# Substitutions in a minibinder against 3-dehydroquinate dehydratase

Target, bacterial 3-dehydroquinate dehydratase: MAAPILILNGPNLNTLGIRQPEVYGSETLDDVVELCRVTAARFGREIVAFQSNSEGALIDRIHRARGAESGIVINPGGLTHTSVALRDALVIPEVPIVEVHISNVHAREGFRHHSYISGIATAVIAGMGVAGYAAAVEFLATRTS

Starting binder: MDRYFVYLIYDGKEIIHALLDTFEEALKEAKEYQKEYDEDMYVMQINSDEPNSQKEVARIKAR

Structure prediction before any mutation:
């Protein structure tokens, strides 16, 4: 059995399904974790999920992924544009990173203007709703190394 | 079961737009996005239960 995939969610994502369902949908964070678990199981993989509103807690969890998880799916929430520290931490596990956003918070050309976690993200998925997490799991599970 | 990512490459990373169940749907989406973004668009096939199964199967060039 290959090493598990880490699903990380940043600030306020513990309120998913409650806040602005017309924008973010009605699925809860528990629904997202179950979707990821079911998706990963098709590949014989398990997932580990972690959410925090604390930047430091996220950084500490990322450090523990080194030698433990084989890939990271992260929705950084509001930390996307504000945390150099989080971006720098994501390099440390030396595993592929898929950055996920539930909504497309910018216009369709936002990928040109957006400062994604540059140089450390393998792929970015935005605007697929919660299905983006499952797509990220499929991307990681089918990837070489 | 085969599935198909539709994506472009920007600043060294894959920007994934869709994951679709058929090559025909994926090719259609890639062509529509190429027109919209004026970027090369790619279709990558994966096998939904096999590691190391990613394979580029189409590329729609920008004009």
């Amino acid at each position: 059995m290959a090493a598990p995939i880490l699903i990380l969610n940043g600030p306020n994502l513990n309120t998913l399904g409650i806040r602005q369902p017309e924008v973010y949908g009605s699925e809860t964070l528990d629904d997202v974790v179950e979707l990821c678990r079911v998706t990963a199981a098709r590949f014989g993989r398990e997932i580990v999920a972690f959410q925090s509103n604390s930047e430091g807690a996220l950084i500490d969890r990322i450090h523990r992924a080194r030698g433990a998880e084989s890939g990271i799916v992260i929705n950084p929430g509001g930390l996307t544009h504000t945390s150099v520290a989080l971006r720098d931490a994501l390099v440390i596990p030396e595993v592929p990173i898929v950055e996920v956003h539930i909504s497309n918070v910018h216009a369709r050309e936002g990928f040109r203007h957006h400062s994604y976690i540059s140089g450390i993200a393998t792929a970015v998925i935005a605007g697929m709703g919660v299905a983006g997490y499952a797509a990220a799991v499929e991307f990681l599970a089918t990837r070489t190394s | 079961m085969d599935r198909y990512f539709v994506y472009l490459i920007y600043d060294g990373k894959e920007i994934i737009h869709a994951l679709l169940d058929t090559f025909e749907e994926a090719l259609k989406e890639a062509k529509e996005y190429q027109k919209e973004y004026d970027e090369d668009m790619y279709v990558m096939q994966i096998n939904s239960d096999e590691p190391n199964s990613q394979k580029e199967v189409a590329r729609i060039k920008a004009r």

All structures and all effects of sequence changes were computed predictions, not measurements.

## E14→Y

Binder E14, on the second strand, made backbone hydrogen bonds with target T122 and V124 and lay against A123 and F139. Under E14→Y, predicted affinity moved upward, and this variant became the baseline. Tyrosine kept the same contacts, while binder S48 reached target F43. An uncharged ring probably suited the nonpolar A123 and F139 better than a carboxylate did.

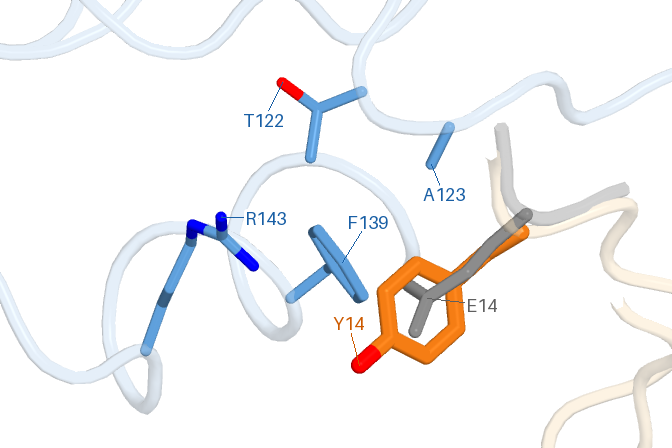
E14→Y, with the old side chain gray, the new one orange, and target T122, A123, F139 and R143 blue. Throughout, dashed lines are the polar contacts of just the one model drawn; a bond that most other predictions lack is treated as absent in the text.

## L8→M + N52→K

Binder L8, on the first strand, touched target F111, while loop residue N52 paired its backbone with target T142 and rested on T144. The substitutions were predicted to enhance binding, and both were carried forward. Each new residue kept its predecessor's contacts. Binder S48 left target F43 to join binder D49 at target R42, and binder Q54 added a backbone bond with T142. The loop may have settled better, though neither substitution was isolated.

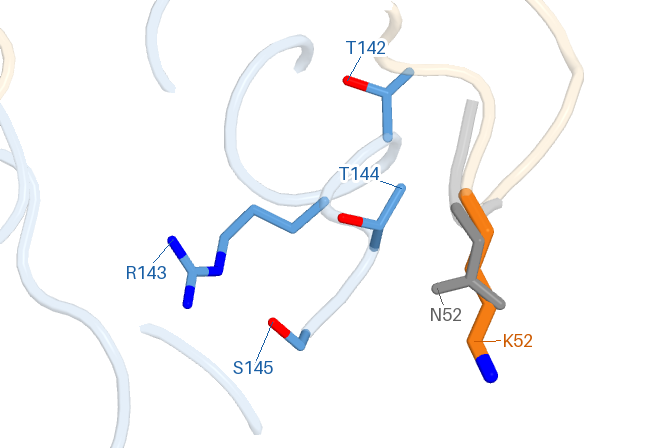
N52→K beside target T142, R143, T144 and S145.

## F5→I + K31→E + I46→V

Binder F5, on the first strand, lay across target A135, E138 and F139. Binder I46, on the third, met E138 and T142, while helical K31 had no lasting contact. Relative to the baseline, this variant seemed in the prediction to strongly disfavor complex formation. I5 retained only F139, V46 retained only T142, and binder M44 lost F139. Shrinking two side chains together may have left the target helix poorly covered, although the charge reversal could also have mattered.

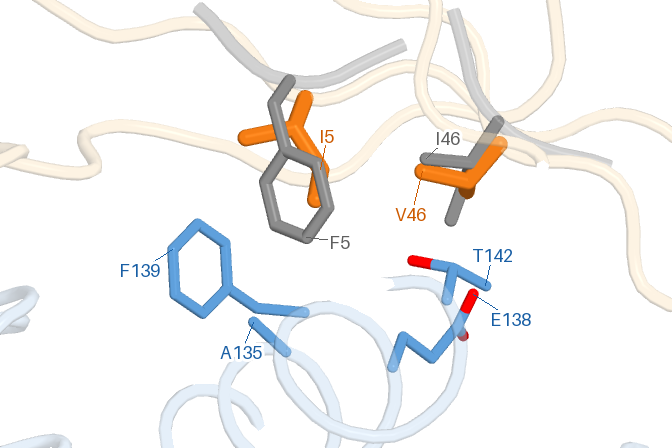
F5→I and I46→V with target A135, E138, F139 and T142.

## F5→M + M8→L + Y37→F

Binder F5 covered target A135, E138 and F139. Binder M8 and helical Y37 shared target F111, with Y37 also reaching R108. The modelled interface was likely worse than the baseline's. M5 lost E138, and binder M44 lost F139. L8 and F37 kept their contacts, and F37 added a backbone hydrogen bond to target R112. Looser packing against the target helix was one possible cause.

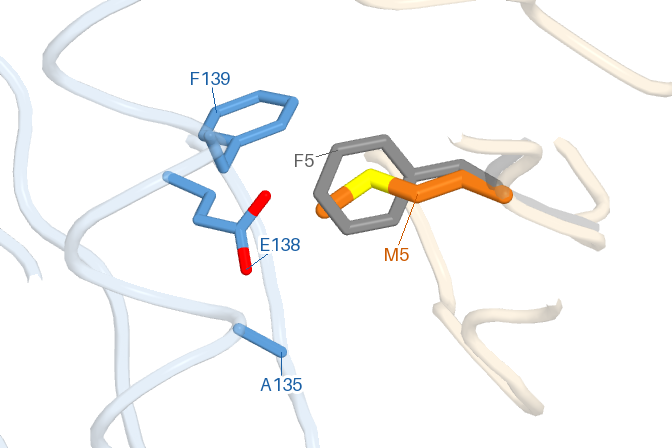
F5→M facing target A135, E138 and F139.

## Y14→E + E50→D

Binder Y14 paired with target T122 and V124 and leaned on A123 and F139, while loop residue E50 only grazed target F43 and T142. Under these substitutions, computed affinity fell sharply. E14 kept the V124 pairing and formed a salt bridge with target R143, but lost its other partners. D50 made no lasting contact. The salt bridge apparently could not replace the ring's packing, consistent with the earlier gain from tyrosine.

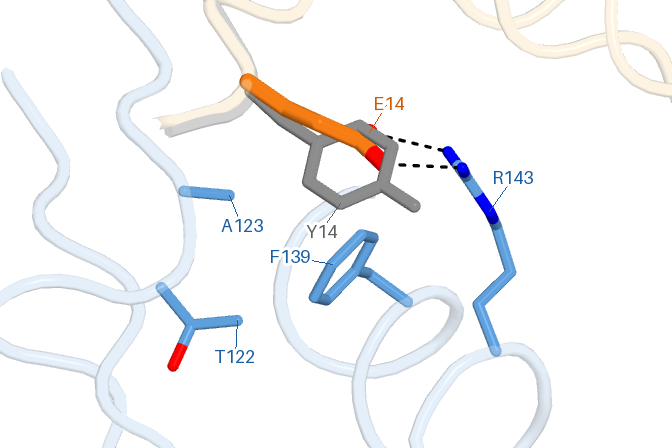
Y14→E among target T122, A123, F139 and R143.

## L19→A + S48→L + Q54→R

Binder L19, on the second strand, touched target A135 and E138. In the binder's loop, S48 made a backbone hydrogen bond to target R42, and Q54 bonded with target F139 and T142 and touched R143. The prediction was greatly reduced binding. A19 scarcely reached the target, L48 traded the hydrogen bond for packing on target R42 and F43, and R54 lost the backbone pairing with T142. Either the vacated space or the altered loop could have been responsible.

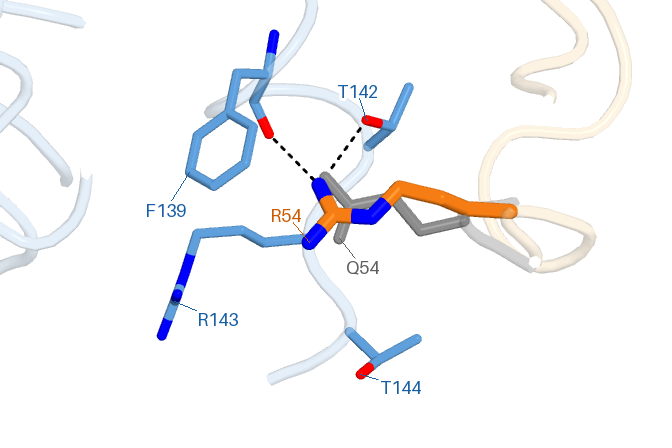
Q54→R near target F139, T142, R143 and T144.

## I16→W

Binder I16, on the second strand, paired its backbone with target V124 and nestled against I125 and F139. Relative to the baseline, I16→W was predicted to strongly disfavor complex formation. No reliable arrangement of the complex emerged, so there were no new contacts to inspect. Tryptophan was probably too bulky to fit while the binder and target strands stayed within hydrogen-bonding distance.

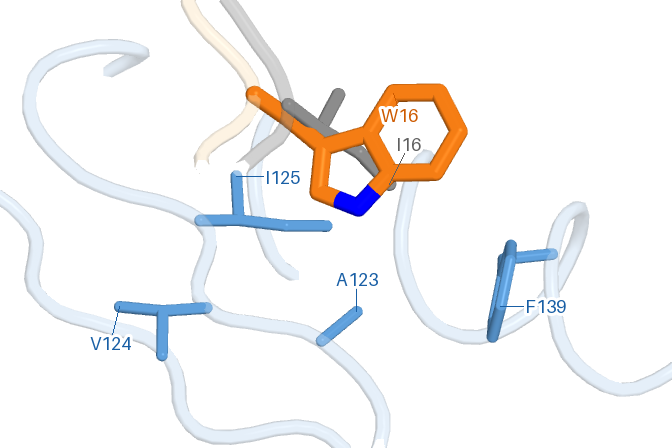
I16→W with target A123, V124, I125 and F139.

## Y10→E + M41→H + Q54→A

Binder Y10, on the first strand, touched target F111, while M41, on the third, had no lasting contact. Binder Q54 engaged target F139, T142 and R143. The computed interface was likely better than the baseline's, and all three substitutions were kept.

E10 merely brushed target R112, A54 brushed T142, and H41 stayed clear. Binder M8 and Y37 also let go of F111. Meanwhile, binder Y14 gained packing and a hydrogen bond with R143. Alanine may have freed that arginine to meet the tyrosine, though the combined change left the credit uncertain.

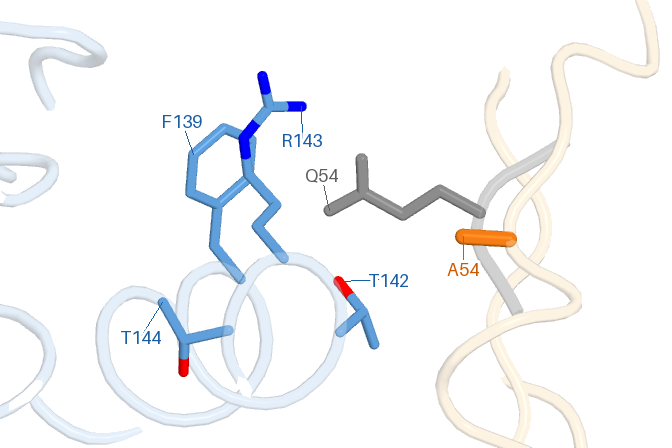
Q54→A beside target F139, T142, R143 and T144.

## L19→F + Y37→F + S48→L

Binder L19 met target A135 and E138, binder Y37 grazed target R112, and binder S48 now rested on target R42 and F43. Under these substitutions, predicted affinity dropped steeply. The binder could not be placed with confidence, so contacts offered no explanation. Crowding by the larger side chains at 19 and 48 was a possibility.

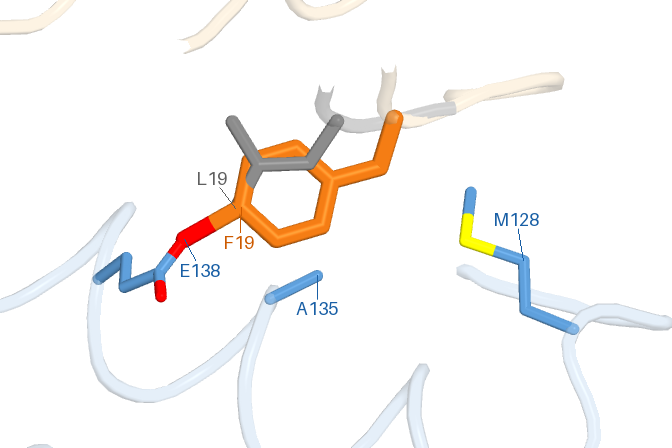
L19→F with target M128, A135 and E138.

## R3→Y + S48→K

Binder R3, on the first strand, formed a salt bridge with target E138 despite lying near the positive R42. Binder S48 touched target R42 and F43. The pair was predicted to reduce binding severely, and gave no dependable pose. Removing a salt bridge while bringing lysine toward an arginine may have spoiled the local charge balance.

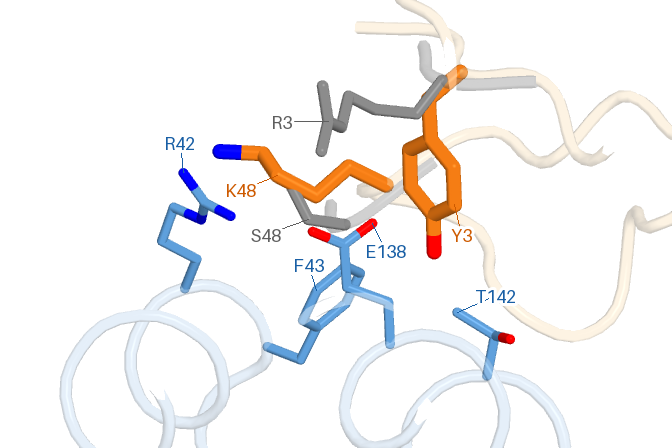
R3→Y and S48→K near target R42, F43, E138 and T142.

## F5→I

Binder F5 still spanned target A135, E138 and F139. Relative to the baseline, F5→I seemed to leave predicted complex formation about the same, and F5 was retained. I5 only skimmed F139, binder M44 lost F139, and binder Y14 lost its hydrogen bond to target R143. However, binder R3, L19 and I46 gained packing on target E138, A134 and F43, respectively. These neighbors may have compensated, which could have been harder when I46 was shortened too.

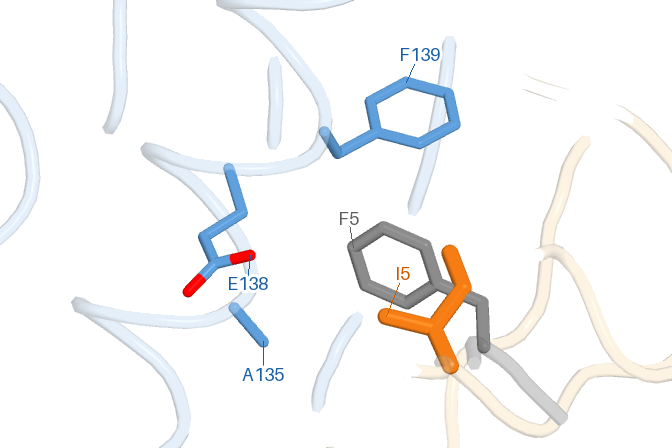
F5→I facing target A135, E138 and F139.

## S48→P + A54→M

Binder S48 lay against target R42 and F43, and binder A54 lightly touched target T142. The modelled interface was likely far worse than the baseline's. P48 kept only F43. M54 spread over target F139, T142 and R143, while binder Y14 lost both its packing and its bond with R143. Methionine may have competed for the arginine, and proline may have constrained the loop.

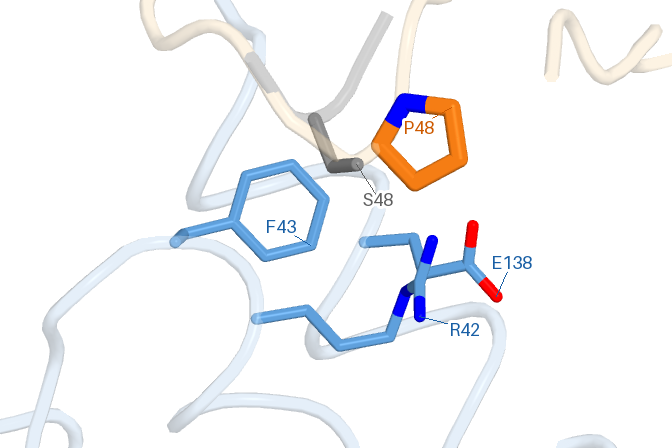
S48→P with target R42, F43 and E138.

## E10→Y + H17→F + S48→A

Binder E10 grazed target R112, binder H17 on the second strand grazed target M128, and binder S48 met target R42 and F43. Under this combination, expected affinity moved far downward. Yet F17 and A48 kept the old contacts, and binder Y10, M8 and Y37 all regained target F111. The contacts did not explain the loss.

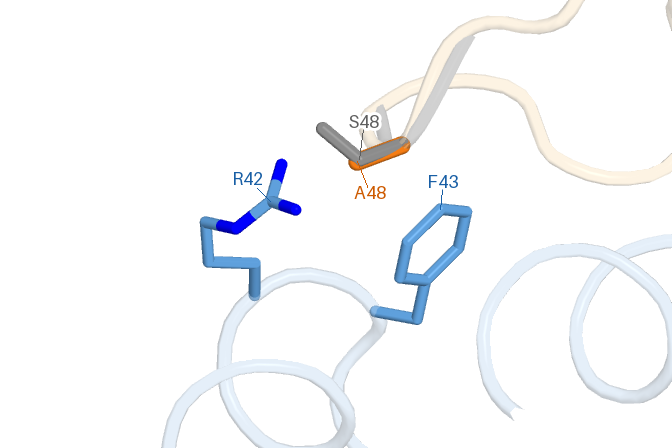
S48→A beside target R42 and F43.

## A54→L

Binder A54 made only glancing contact with target T142. The predicted call for A54→L was much weaker binding. Leucine settled against target F139, T142 and R143, but binder Y14 lost R143 and binder S48 lost target R42. As with methionine, a larger side chain seemed to gain its own contacts at the tyrosine's expense, and here no other substitution clouded the comparison.

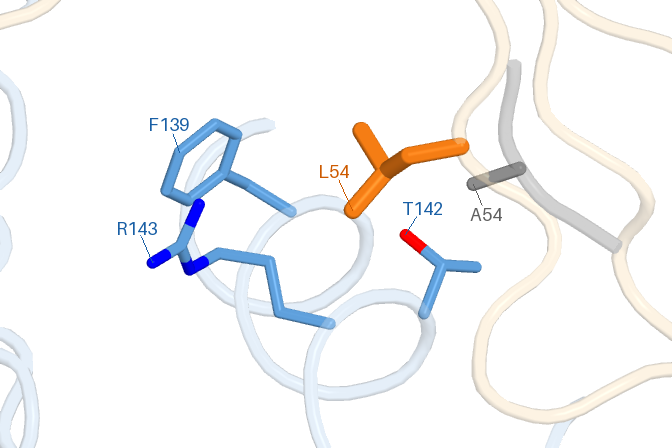
A54→L among target F139, T142 and R143.

## Y14→K + P51→Y

Binder Y14 paired with the target strand and contacted target A123, F139 and R143, while loop residue P51 rested on target F43. Relative to the baseline, the pair was computed to strongly disfavor complex formation. No trustworthy pose was found. Lysine would remove the ring and put a positive charge near R143, a plausible penalty, though losing the proline may have contributed.

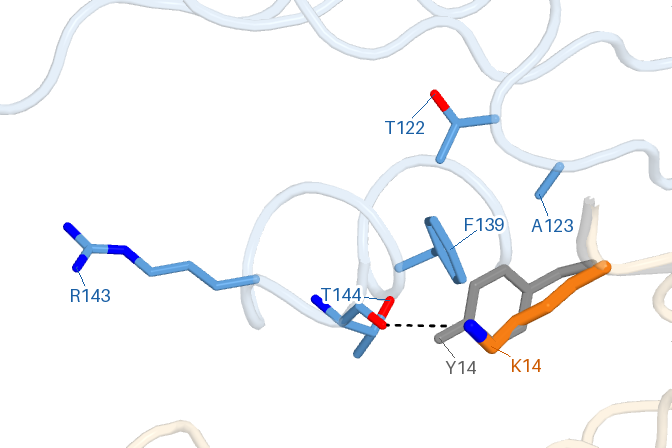
Y14→K with target T122, A123, F139, R143 and T144.

## E10→K + L19→Y

Binder E10 scarcely met target R112, and binder L19 sat against target A135 and E138. The predicted interface was likely much poorer than the baseline's. K10 had no lasting contact. Y19 added target M128 and A134 and a hydrogen bond to E138, while binder M44 and I46 lost target F139 and E138, respectively. The ring may have shifted the binder's sheet, or K10 may have been repelled by R112.

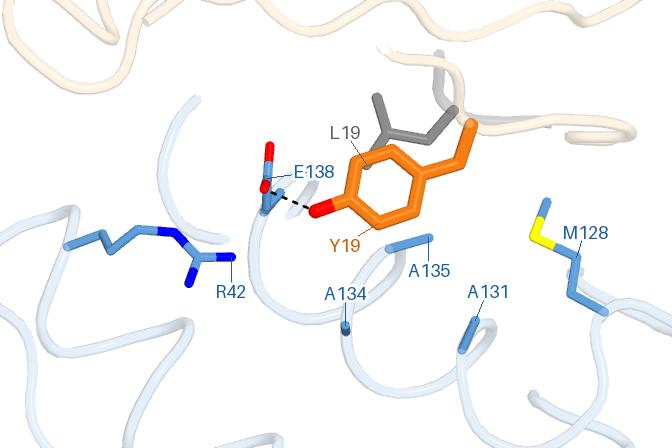
L19→Y near target M128, A134, A135 and E138.

## P51→T

Binder P51 leaned on target F43. Under P51→T, predicted affinity moved downward. T51 made no lasting contact, and binder K52 met F43 instead. Binder S48 lost target R42, and binder Y14 lost target R143. Proline restricts backbone rotation, so it may have held the loop in a shape that supported these contacts.

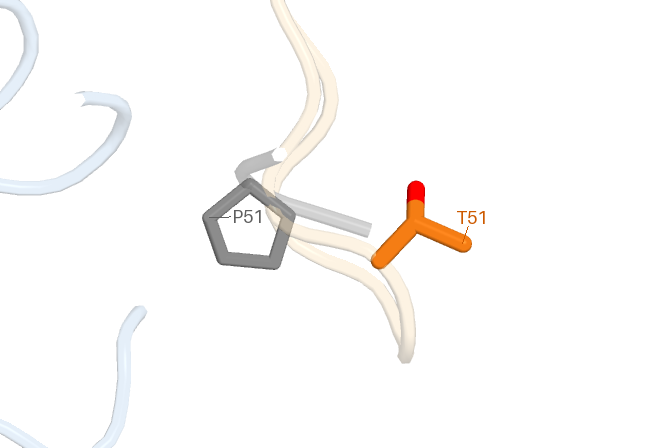
P51→T, with the old binder laid onto the new pose and no target residue close enough to draw.

## The design with L8→M + Y10→E + E14→Y + M41→H + N52→K + Q54→A

The best design was the baseline established by Y10→E + M41→H + Q54→A. It was predicted to bind far better than the starting binder, with a confidently modelled interface.

Final binder: MDRYFVYMIEDGKYIIHALLDTFEEALKEAKEYQKEYDEDHYVMQINSDEPKSAKEVARIKAR

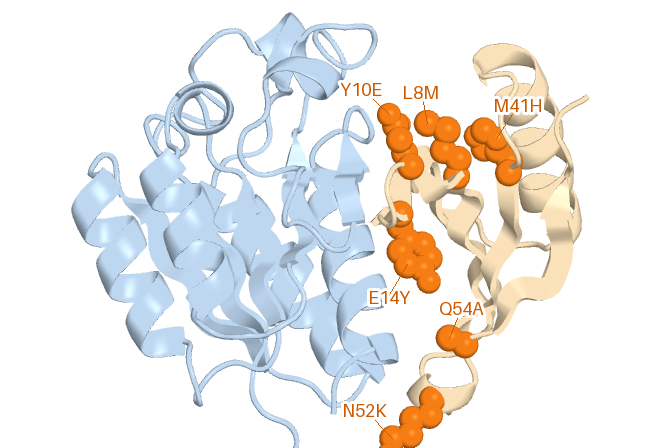
The whole final complex, with the target pale blue, the binder pale orange, and side chains that differ from the start as orange spheres.

## What the predictions favored against this target

The predictions favored a binder strand paired with target T122 and V124 through positions 14 and 16. Position 14 did best with tyrosine, which reached target A123, F139 and R143, and fared worse with charged residues. Position 16 suited a compact hydrophobic isoleucine against target I125 and F139, and did not tolerate tryptophan.

Binder F5, L19, M44 and I46 supplied a nonpolar surface for the target helix from A135 to T142, and binder R3 supplied a salt bridge to E138. Position 5 accepted isoleucine on its own. Variants that shrank or enlarged L19 did poorly, though all carried other substitutions.

In the binder's loop, the predictions favored S48 and P51 beside target R42 and F43, and a small alanine at 54. Every replacement of S48 accompanied a large predicted loss, but none was tested alone. Contact with target F111 appeared dispensable. The clearest things to avoid were bulk at 16 or 54, charge at 14, and loss of the proline at 51.